Biochemist: How does an antibody grip helices that mix greasy side chains with glutamates and exposed backbone? The site is on a Dermacentor F-box only protein 41-like sequence, possibly a single domain.

Target: MLGKCWPELQVLCIGGRNLTLASLCCILRSCVNLSSFEIDRGRDIDEGSAAVLAEAGLQRIQQLYLTHTVISPGAVMILHGGCPRLKNISVVLHRRDFDSSSAFSNFVAGFRALQQTAPFDTFVRLGFTDEQEYLAEEKK

Starting heavy and light variable domains: VH: QVQLQQSGPELVRPGVSVKISCKGSGYNFQQSLIHWVKQSHAESLEWIGVIIPIFHYANYNQKFKDKATMTVDISSSTAYLELARLTSEDSAIYYCARRDRAHRYLDYWGQGTLVTVSS VL: DIVMTQTPKFLLVSAGDKVTITCKASQSITNYLTWYQQKPGQSPKLLIYYISNRYTGVPDRFTGSGYGTDFTFTISTVQAEDLAVYFCQQDTLLKITFGGGTKVEIK

A model of the two together, with the target as the first chain:
């Protein structure tokens, strides 16, 4: 990792096919003033990687944006419980990470409920990696 | 103020299922986490799993994946633990416990539900 | 899985004695260690969180220390009302694990 961190950095967007968990952790540990973090075209985030990221520095982050980066429902649970300062989150879900269509729909409804009850300056956003699958759910 | 009220004791035969309730009051039920814990004897606490009510999402200890099902009813602020195909090894006290999202400890516990599986 | 090894299993002490209970984690849990008290016939009660912070209403005689893998819980001067089973717990976000418990009896 050649990540030289600017210690005063508060906002970072990073991404690419070579972005590793170790690289993300190094950035989070080095950029201690980071409050807004975006991952673009990152590897899928599962429960284990979410827990490691939380301990590395995500627990300090107020805004997390995942763009073209899938997160599992278990990982969302980890971030919910491990990142108490998180006010704004944008996630990308994949239907295949759920046991059933109803489990997927219930989880999505939870995010929609958070959006409706969030404070004025707080956002919860959803994205879907497989838009065809999402549109098929809407037709049912 | 914060209370977790569990359903009463269960005496059941082997092979049946039981469903335990845990009603939360005095806090924001849907944004807190509910953990379930099994106590087989005085010096044995086992974590069964955790459920996040707003997502209807449960994460289980692998040991209990085929035994336990956790659900919630947000409108009644109630969490449920269902235990399937009971055997004598399932005889225990079952607790629900609350975890505030901001903390990594269980600050409020239900009174416990005794489940006895008899021959 | 993180194994929490709690010792001793049993203590018989006199009122006024010092009680020391240890928990060892099979791998580092940093500072995410909690101590609970369970009196006979009651549910567990939170005593100490994040190694050394006393929960609201917990008397000063209860203290905790440690970091990483080795943790200690102390009752400086045991009172009759401290008869209980004491448990440590870790939370690494993936799984909660409890220690095996320590039964403290007062003679």
């Amino acid at each position: 990792m050649l990540g030289k961190c600017w210690p005063e950095l508060q906002v970072l967007c990073i991404g690419g096919r070579n972005l590793t968990l170790a690289s993300l952790c190094c950035i989070l540990r080095s950029c201690v003033n980071l409050s807004s973090f975006e991952i673009d075209r990152g590897r899928d985030i599962d429960e284990g990687s979410a827990a490691v990221l939380a301990e590395a520095g995500l627990q300090r982050i107020q805004q997390l944006y995942l763009t073209h980066t899938v997160i599992s429902p278990g990982a969302v649970m980890i971030l919910h419980g491990g990142c108490p300062r998180l006010k704004n989150i944008s996630v990308v879900l994949h239907r295949r990470d759920f046991d059933s269509s109803s489990a997927f729909s219930n989880f999505v409804a939870g995010f929609r409920a958070l959006q409706q009850t969030a404070p004025f300056d707080t956002f919860v956003r959803l994205g879907f990696t497989d838009e065809q699958e999402y549109l098929a759910e809407e037709k049912k | 103020q914060v209370q977790l009220q569990q359903s009463g004791p269960e005496l059941v035969r082997p092979g049946v299922s039981v469903k335990i309730s845990c009603k939360g009051s005095g806090y924001n039920f849907q944004q807190s986490l509910i953990h379930w814990v099994k106590q087989s004897h005085a010096e044995s606490l086992e974590w069964i799993g955790v459920i996040i009510p707003i997502f209807h999402y449960a994460n289980y200890n692998q040991k209990f994946k085929d035994k336990a099902t956790m659900t919630v009813d947000i409108s009644s602020s109630t969490a449920y633990l269902e235990l399937a195909r009971l055997t004598s090894e399932d005889s225990a006290i079952y607790y629900c416990a609350r975890r505030d999202r901001a903390h990594r400890y269980l600050d409020y516990w239900g009174q416990g539900t005794l489940v006895t599986v008899s021959s | 899985d993180i194994v929490m090894t709690q010792t001793p299993k049993f203590l018989l002490v006199s009122a006024g004695d010092k009680v020391t209970i240890t928990c060892k984690a099979s791998q580092s849990i940093t500072n995410y260690l909690t101590w609970y008290q369970q009196k006979p016939g009651q549910s567990p009660k939170l005593l100490i969180y994040y190694i050394s912070n006393r929960y609201t209403g917990v008397p000063d005689r209860f203290t905790g220390s440690g970091y990483g893998t080795d943790f200690t819980f102390t009752i400086s001067t045991v009172q009759a009302e401290d008869l209980a089973v004491y448990f440590c717990q870790q939370d690494t976000l993936l799984k909660i694990t409890f220690g095996g418990g320590t039964k403290v009896e007062i003679k």

Structural biologist: It has to cover nonpolar surface while satisfying the polar groups it buries. The structures here are computed, so every effect on binding is a prediction too. Numbering runs sequentially along each chain, and residues not called heavy or light are the target's.

Biochemist: What about heavy Gln31Asn with heavy Ile54Met?

Structural biologist: Heavy Gln31 in CDR-H1 grazes His80 and Thr117, and heavy Ile54 in CDR-H2 rests on Ala113 and Leu114. This candidate is far less likely to bind, by the model. No reliable pose emerges, and neither substitution can be blamed individually.

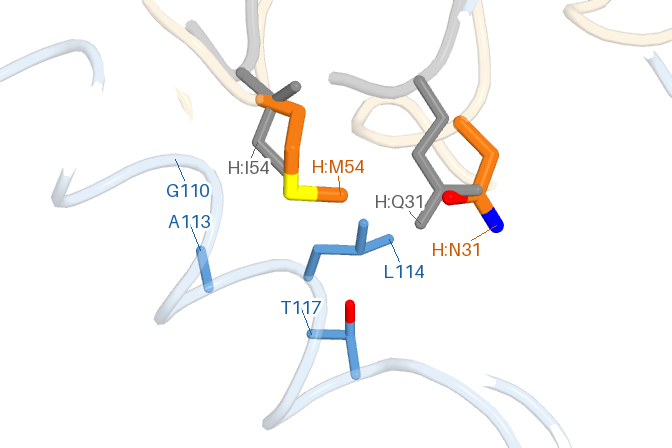
Heavy Gln31Asn and Ile54Met near Ala113, Leu114 and Thr117, with old side chains gray, new ones orange and target residues blue. These views use one predicted model apiece and draw its polar contacts as dashes; the text counts only contacts that most of the models share.

Biochemist: And heavy Ile54Leu alone?

Structural biologist: Changing that same contact with Ala113 and Leu114 is expected to reduce affinity. The pose is uncertain, but moving the side chain's branch may spoil the fit in this setting. The start remains the best design so far.

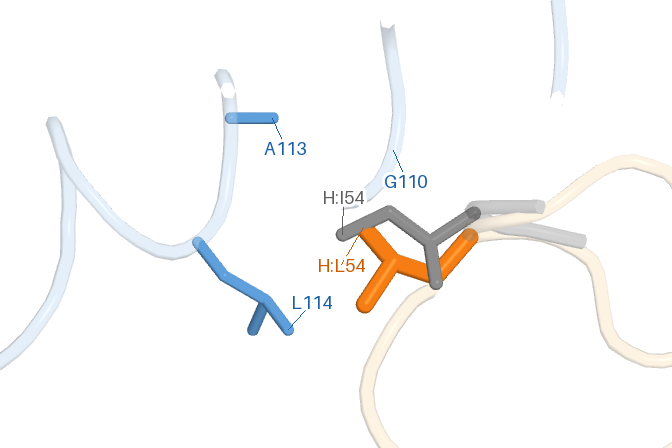
Heavy Ile54Leu beside Gly110, Ala113 and Leu114.

Biochemist: What of heavy Arg101Met and Arg104Tyr, in CDR-H3?

Structural biologist: Heavy Arg101 hydrogen-bonds to the backbone of His80, Cys83 and Pro84, while heavy Arg104 forms a salt bridge with Glu55. Expected affinity drops sharply, and the placement is unresolved. Methionine cannot donate those hydrogen bonds and tyrosine lacks the charge, so either loss could matter.

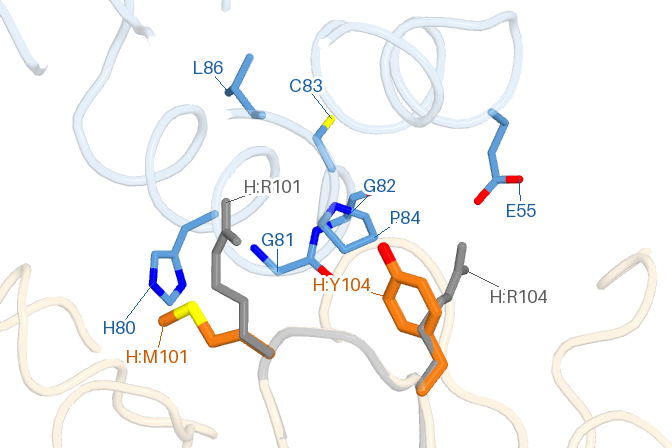
Heavy Arg101Met and Arg104Tyr overlaid on the earlier pose, near Glu55, His80, Cys83 and Pro84.

Biochemist: How about heavy Ile52Tyr with light Lys95Arg?

Structural biologist: Heavy Ile52 lies against Met77 and His80; light Lys95 in CDR-L3 has no lasting contact. The pair is expected to enhance affinity and becomes the best design so far. The tyrosine keeps that packing and hydrogen-bonds to the Met77 backbone. Light Arg95 makes no stable contact either, which suggests the tyrosine is responsible without isolating it.

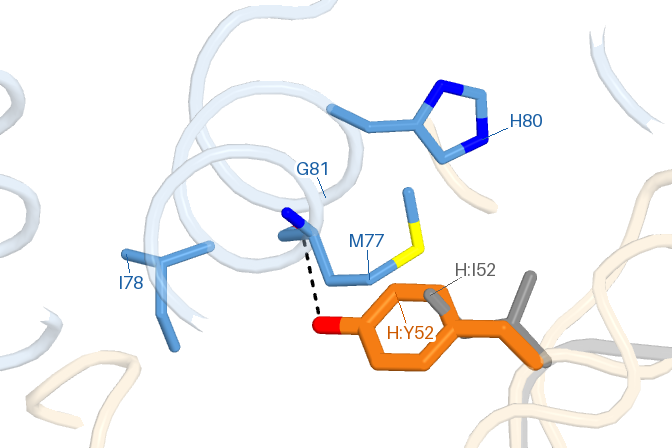
Heavy Ile52Tyr beside Met77, Ile78, His80 and Gly81.

Biochemist: On that background, what does heavy Ile54Leu do with light Thr92Ser?

Structural biologist: Heavy Ile54 now covers Gly110, Ala113 and Leu114, and light Thr92 brushes Ala51 and Glu55. By the model, this candidate is more likely to bind, so both substitutions carry forward. The leucine sits on Gly110 and Leu114, and the serine skims Glu55. Next door, light Leu93 gains packing on Val52 and a hydrogen bond from its backbone to Glu55. Since the leucine alone fared worse earlier, the serine or the changed background may make the difference.

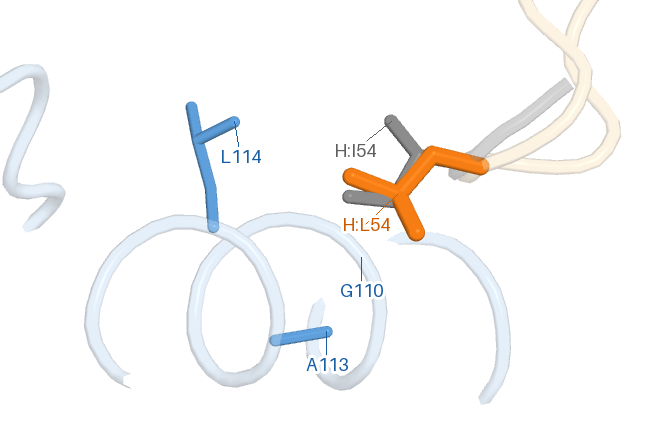
Heavy Ile54Leu alongside Gly110, Ala113 and Leu114.

Biochemist: Then light Leu93Pro?

Structural biologist: Light Leu93 contacts Ala51 and Val52 besides making that backbone bond to Glu55. The substitution is expected to reduce affinity. Proline only leans on Glu55, and light Tyr32 loses its hydrogen bond to Gln59. Proline's missing amide hydrogen and smaller reach are plausible causes.

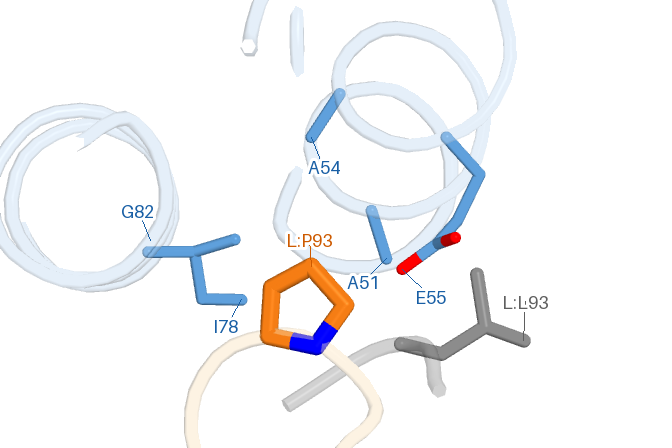
Light Leu93Pro near Ala51, Ala54 and Glu55, with the old binder laid onto the new pose.

Biochemist: And light Leu93Phe with heavy Asn59Gly?

Structural biologist: Light Leu93 has the same partners, and heavy Asn59 lightly touches Glu47, Gly74, Met77 and Ile78. Predicted affinity is essentially unchanged, so the best design so far stays. The ring settles against Ala54, Glu55, Gln59 and Cys83, while the glycine just grazes Met77. New packing may offset lost hydrogen bonds, including that from heavy Tyr57 to Gly74.

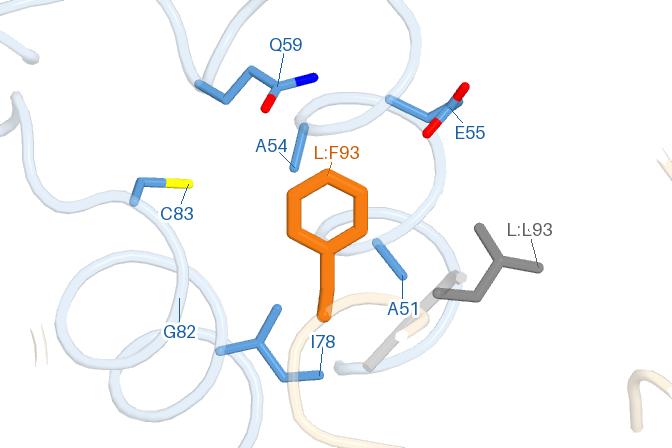
Light Leu93Phe near Ala54, Glu55, Gln59 and Cys83, with the old binder laid onto the new pose.

Biochemist: What about heavy Arg101Gln with light Thr30Arg?

Structural biologist: Heavy Arg101 bonds to the His80 and Cys83 backbone and lies against Pro84; light Thr30 in CDR-L1 hardly reaches Glu55. Binding becomes much less likely, by the model, with no dependable pose. Shorter, neutral glutamine may serve those carbonyls poorly, though the light substitution could contribute.

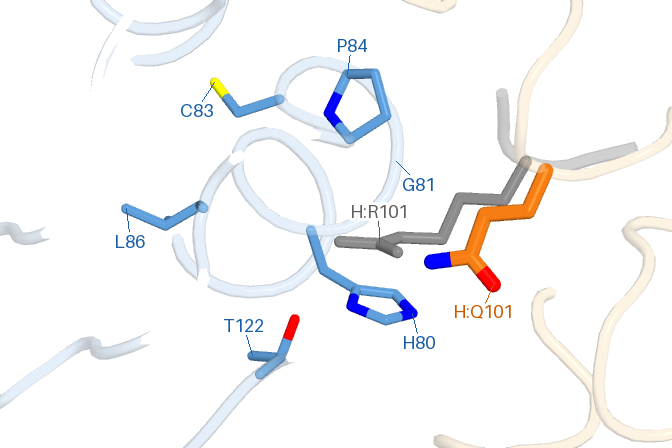
Heavy Arg101Gln overlaid on the earlier pose, near His80, Cys83 and Pro84.

Biochemist: How do heavy Tyr57Ser and Asn59Arg fare?

Structural biologist: Heavy Tyr57 spans Pro73, Gly74, Met77 and Phe107 and bonds to the Gly74 backbone; heavy Asn59 is peripheral. Together they are expected to reduce affinity greatly. No convincing complex forms. Serine probably leaves the ring's space empty, and arginine may crowd its neighbors.

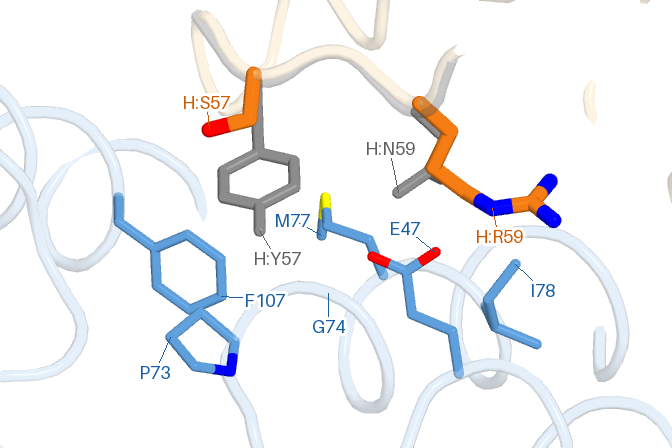
Heavy Tyr57Ser and Asn59Arg overlaid on the earlier pose, near Glu47, Pro73, Gly74, Met77 and Phe107.

Biochemist: And heavy Tyr52Ile with heavy Leu54Ala?

Structural biologist: Heavy Tyr52 bonds to the Met77 backbone and covers Met77, His80 and Gly81; heavy Leu54 meets Gly110 and Leu114. The model makes this candidate far less likely to bind. Isoleucine retains only the Met77 and His80 packing, alanine reaches only Leu114, and heavy Tyr57 loses much of its hold. Shrinking both side chains seems to loosen the loop.

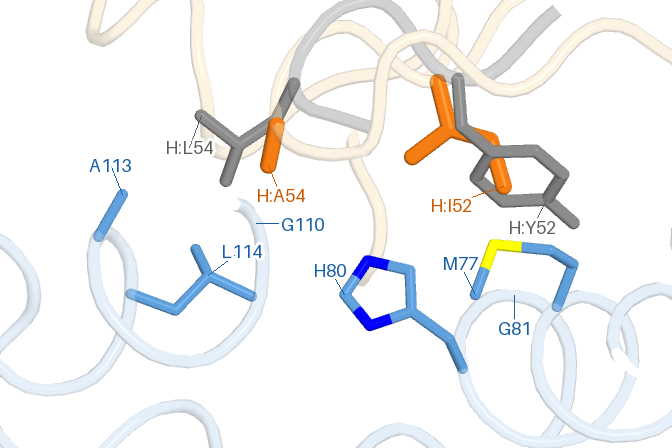
Heavy Tyr52Ile and Leu54Ala near Met77, His80, Gly110 and Leu114.

Biochemist: What about heavy Asn59Asp with heavy Ala102Gly?

Structural biologist: Heavy Asn59 sits loosely by Glu47, and heavy Ala102 brushes Pro84. A large reduction in affinity is expected, and the pose is undetermined. Such faint contacts explain little, but aspartate might repel Glu47, or glycine might make CDR-H3 too flexible.

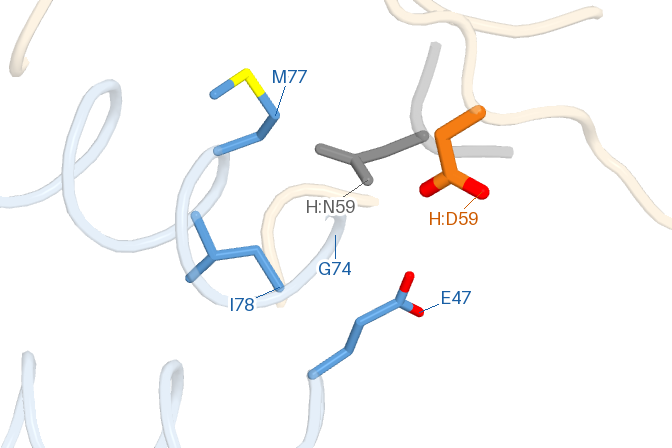
Heavy Asn59Asp near Glu47, Gly74, Met77 and Ile78.

Biochemist: And reversing a charge, with light Asp91Arg?

Structural biologist: Light Asp91 only skims Glu55. The candidate is about as likely to bind, by the model, and is not kept. The arginine finds no lasting partner. Heavy Arg104 gains hydrogen bonds to Gln59 and Gly82 while heavy Tyr57 loses its bond to Gly74, so the shifts may cancel.

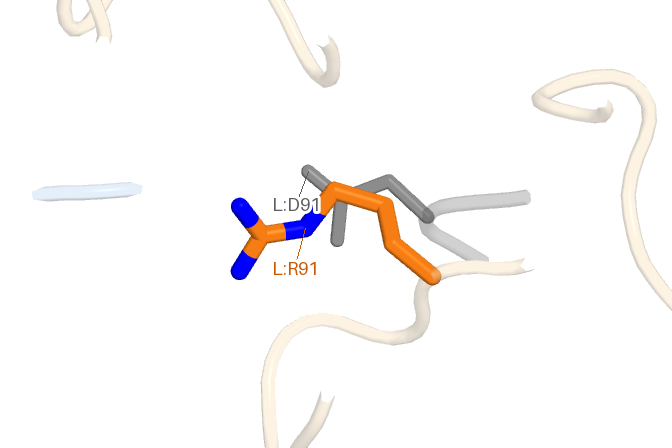
Light Asp91Arg, with no target residue close enough to be drawn.

Biochemist: What does heavy Phe55Ile do?

Structural biologist: Heavy Phe55 nestles among Met77, His80, Gly110 and Phe111. This substitution alone is expected to reduce affinity severely, leaving no trustworthy pose. Isoleucine is also hydrophobic, so the ring's size and flat shape probably matter.

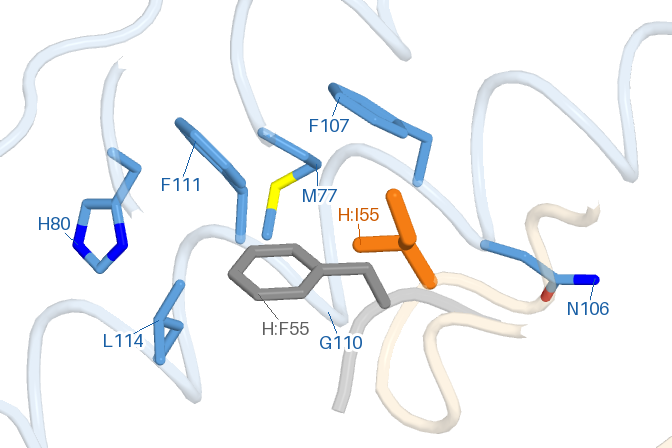
Heavy Phe55Ile among Met77, His80, Phe107, Gly110 and Phe111.

Biochemist: And heavy Leu33Phe?

Structural biologist: Heavy Leu33 in CDR-H1 has no consistent target contact. With phenylalanine, the design is more likely to bind, by the model, and the substitution is kept. The ring reaches His80 and Gly81, where glycine's lack of a side chain presumably leaves room. Heavy Tyr52 gives up those contacts and its backbone bond to Met77, so that bond appears dispensable here.

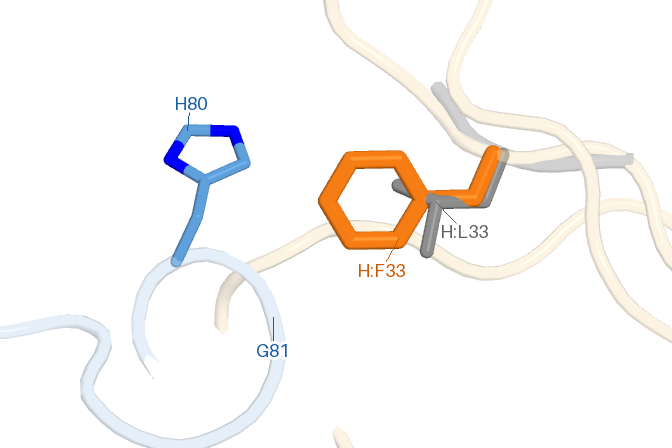
Heavy Leu33Phe beside His80 and Gly81.

Biochemist: Which design is best overall?

Structural biologist: That one, carrying heavy Leu33Phe, Ile52Tyr and Ile54Leu with light Thr92Ser and Lys95Arg. Its interface is confidently modelled, and it is expected to enhance affinity greatly over the start.

Its sequence: VH: QVQLQQSGPELVRPGVSVKISCKGSGYNFQQSFIHWVKQSHAESLEWIGVIYPLFHYANYNQKFKDKATMTVDISSSTAYLELARLTSEDSAIYYCARRDRAHRYLDYWGQGTLVTVSS VL: DIVMTQTPKFLLVSAGDKVTITCKASQSITNYLTWYQQKPGQSPKLLIYYISNRYTGVPDRFTGSGYGTDFTFTISTVQAEDLAVYFCQQDSLLRITFGGGTKVEIK

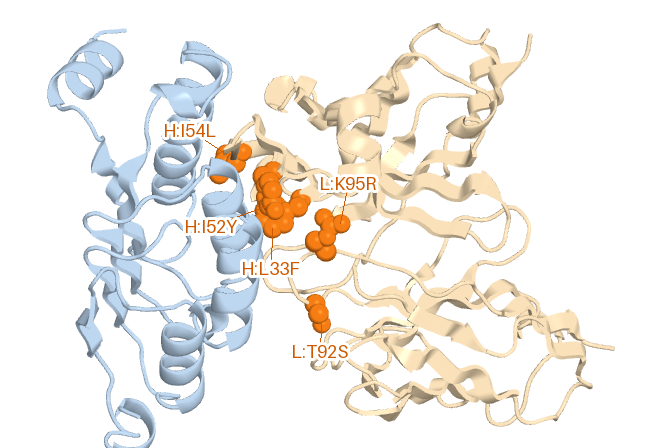
The final complex, with the target pale blue, the binder pale orange and side chains that differ from the start as orange spheres.

Biochemist: So what does this target want?

Structural biologist: The predictions favor aromatic rings around Met77, His80 and Phe107, at heavy positions 33, 52, 55 and 57, with the clearest evidence for phenylalanine at 33 and 55. Heavy 54 suits a branched aliphatic side chain against Leu114, the choice depending on context. Polar contacts come from heavy Arg99 and Arg101 on the backbone around Gly81, heavy Arg104 on Glu55 and light Tyr32 on Gln59, though none is tested alone. Light 93 suits a sizable hydrophobic residue with a free backbone amide.

The predictions argue against proline there and against isoleucine at heavy 55. Less certainly, since the evidence comes from paired substitutions, they discourage removing the CDR-H3 arginines, shrinking heavy 52, 54 or 57, and placing a charge at heavy 59.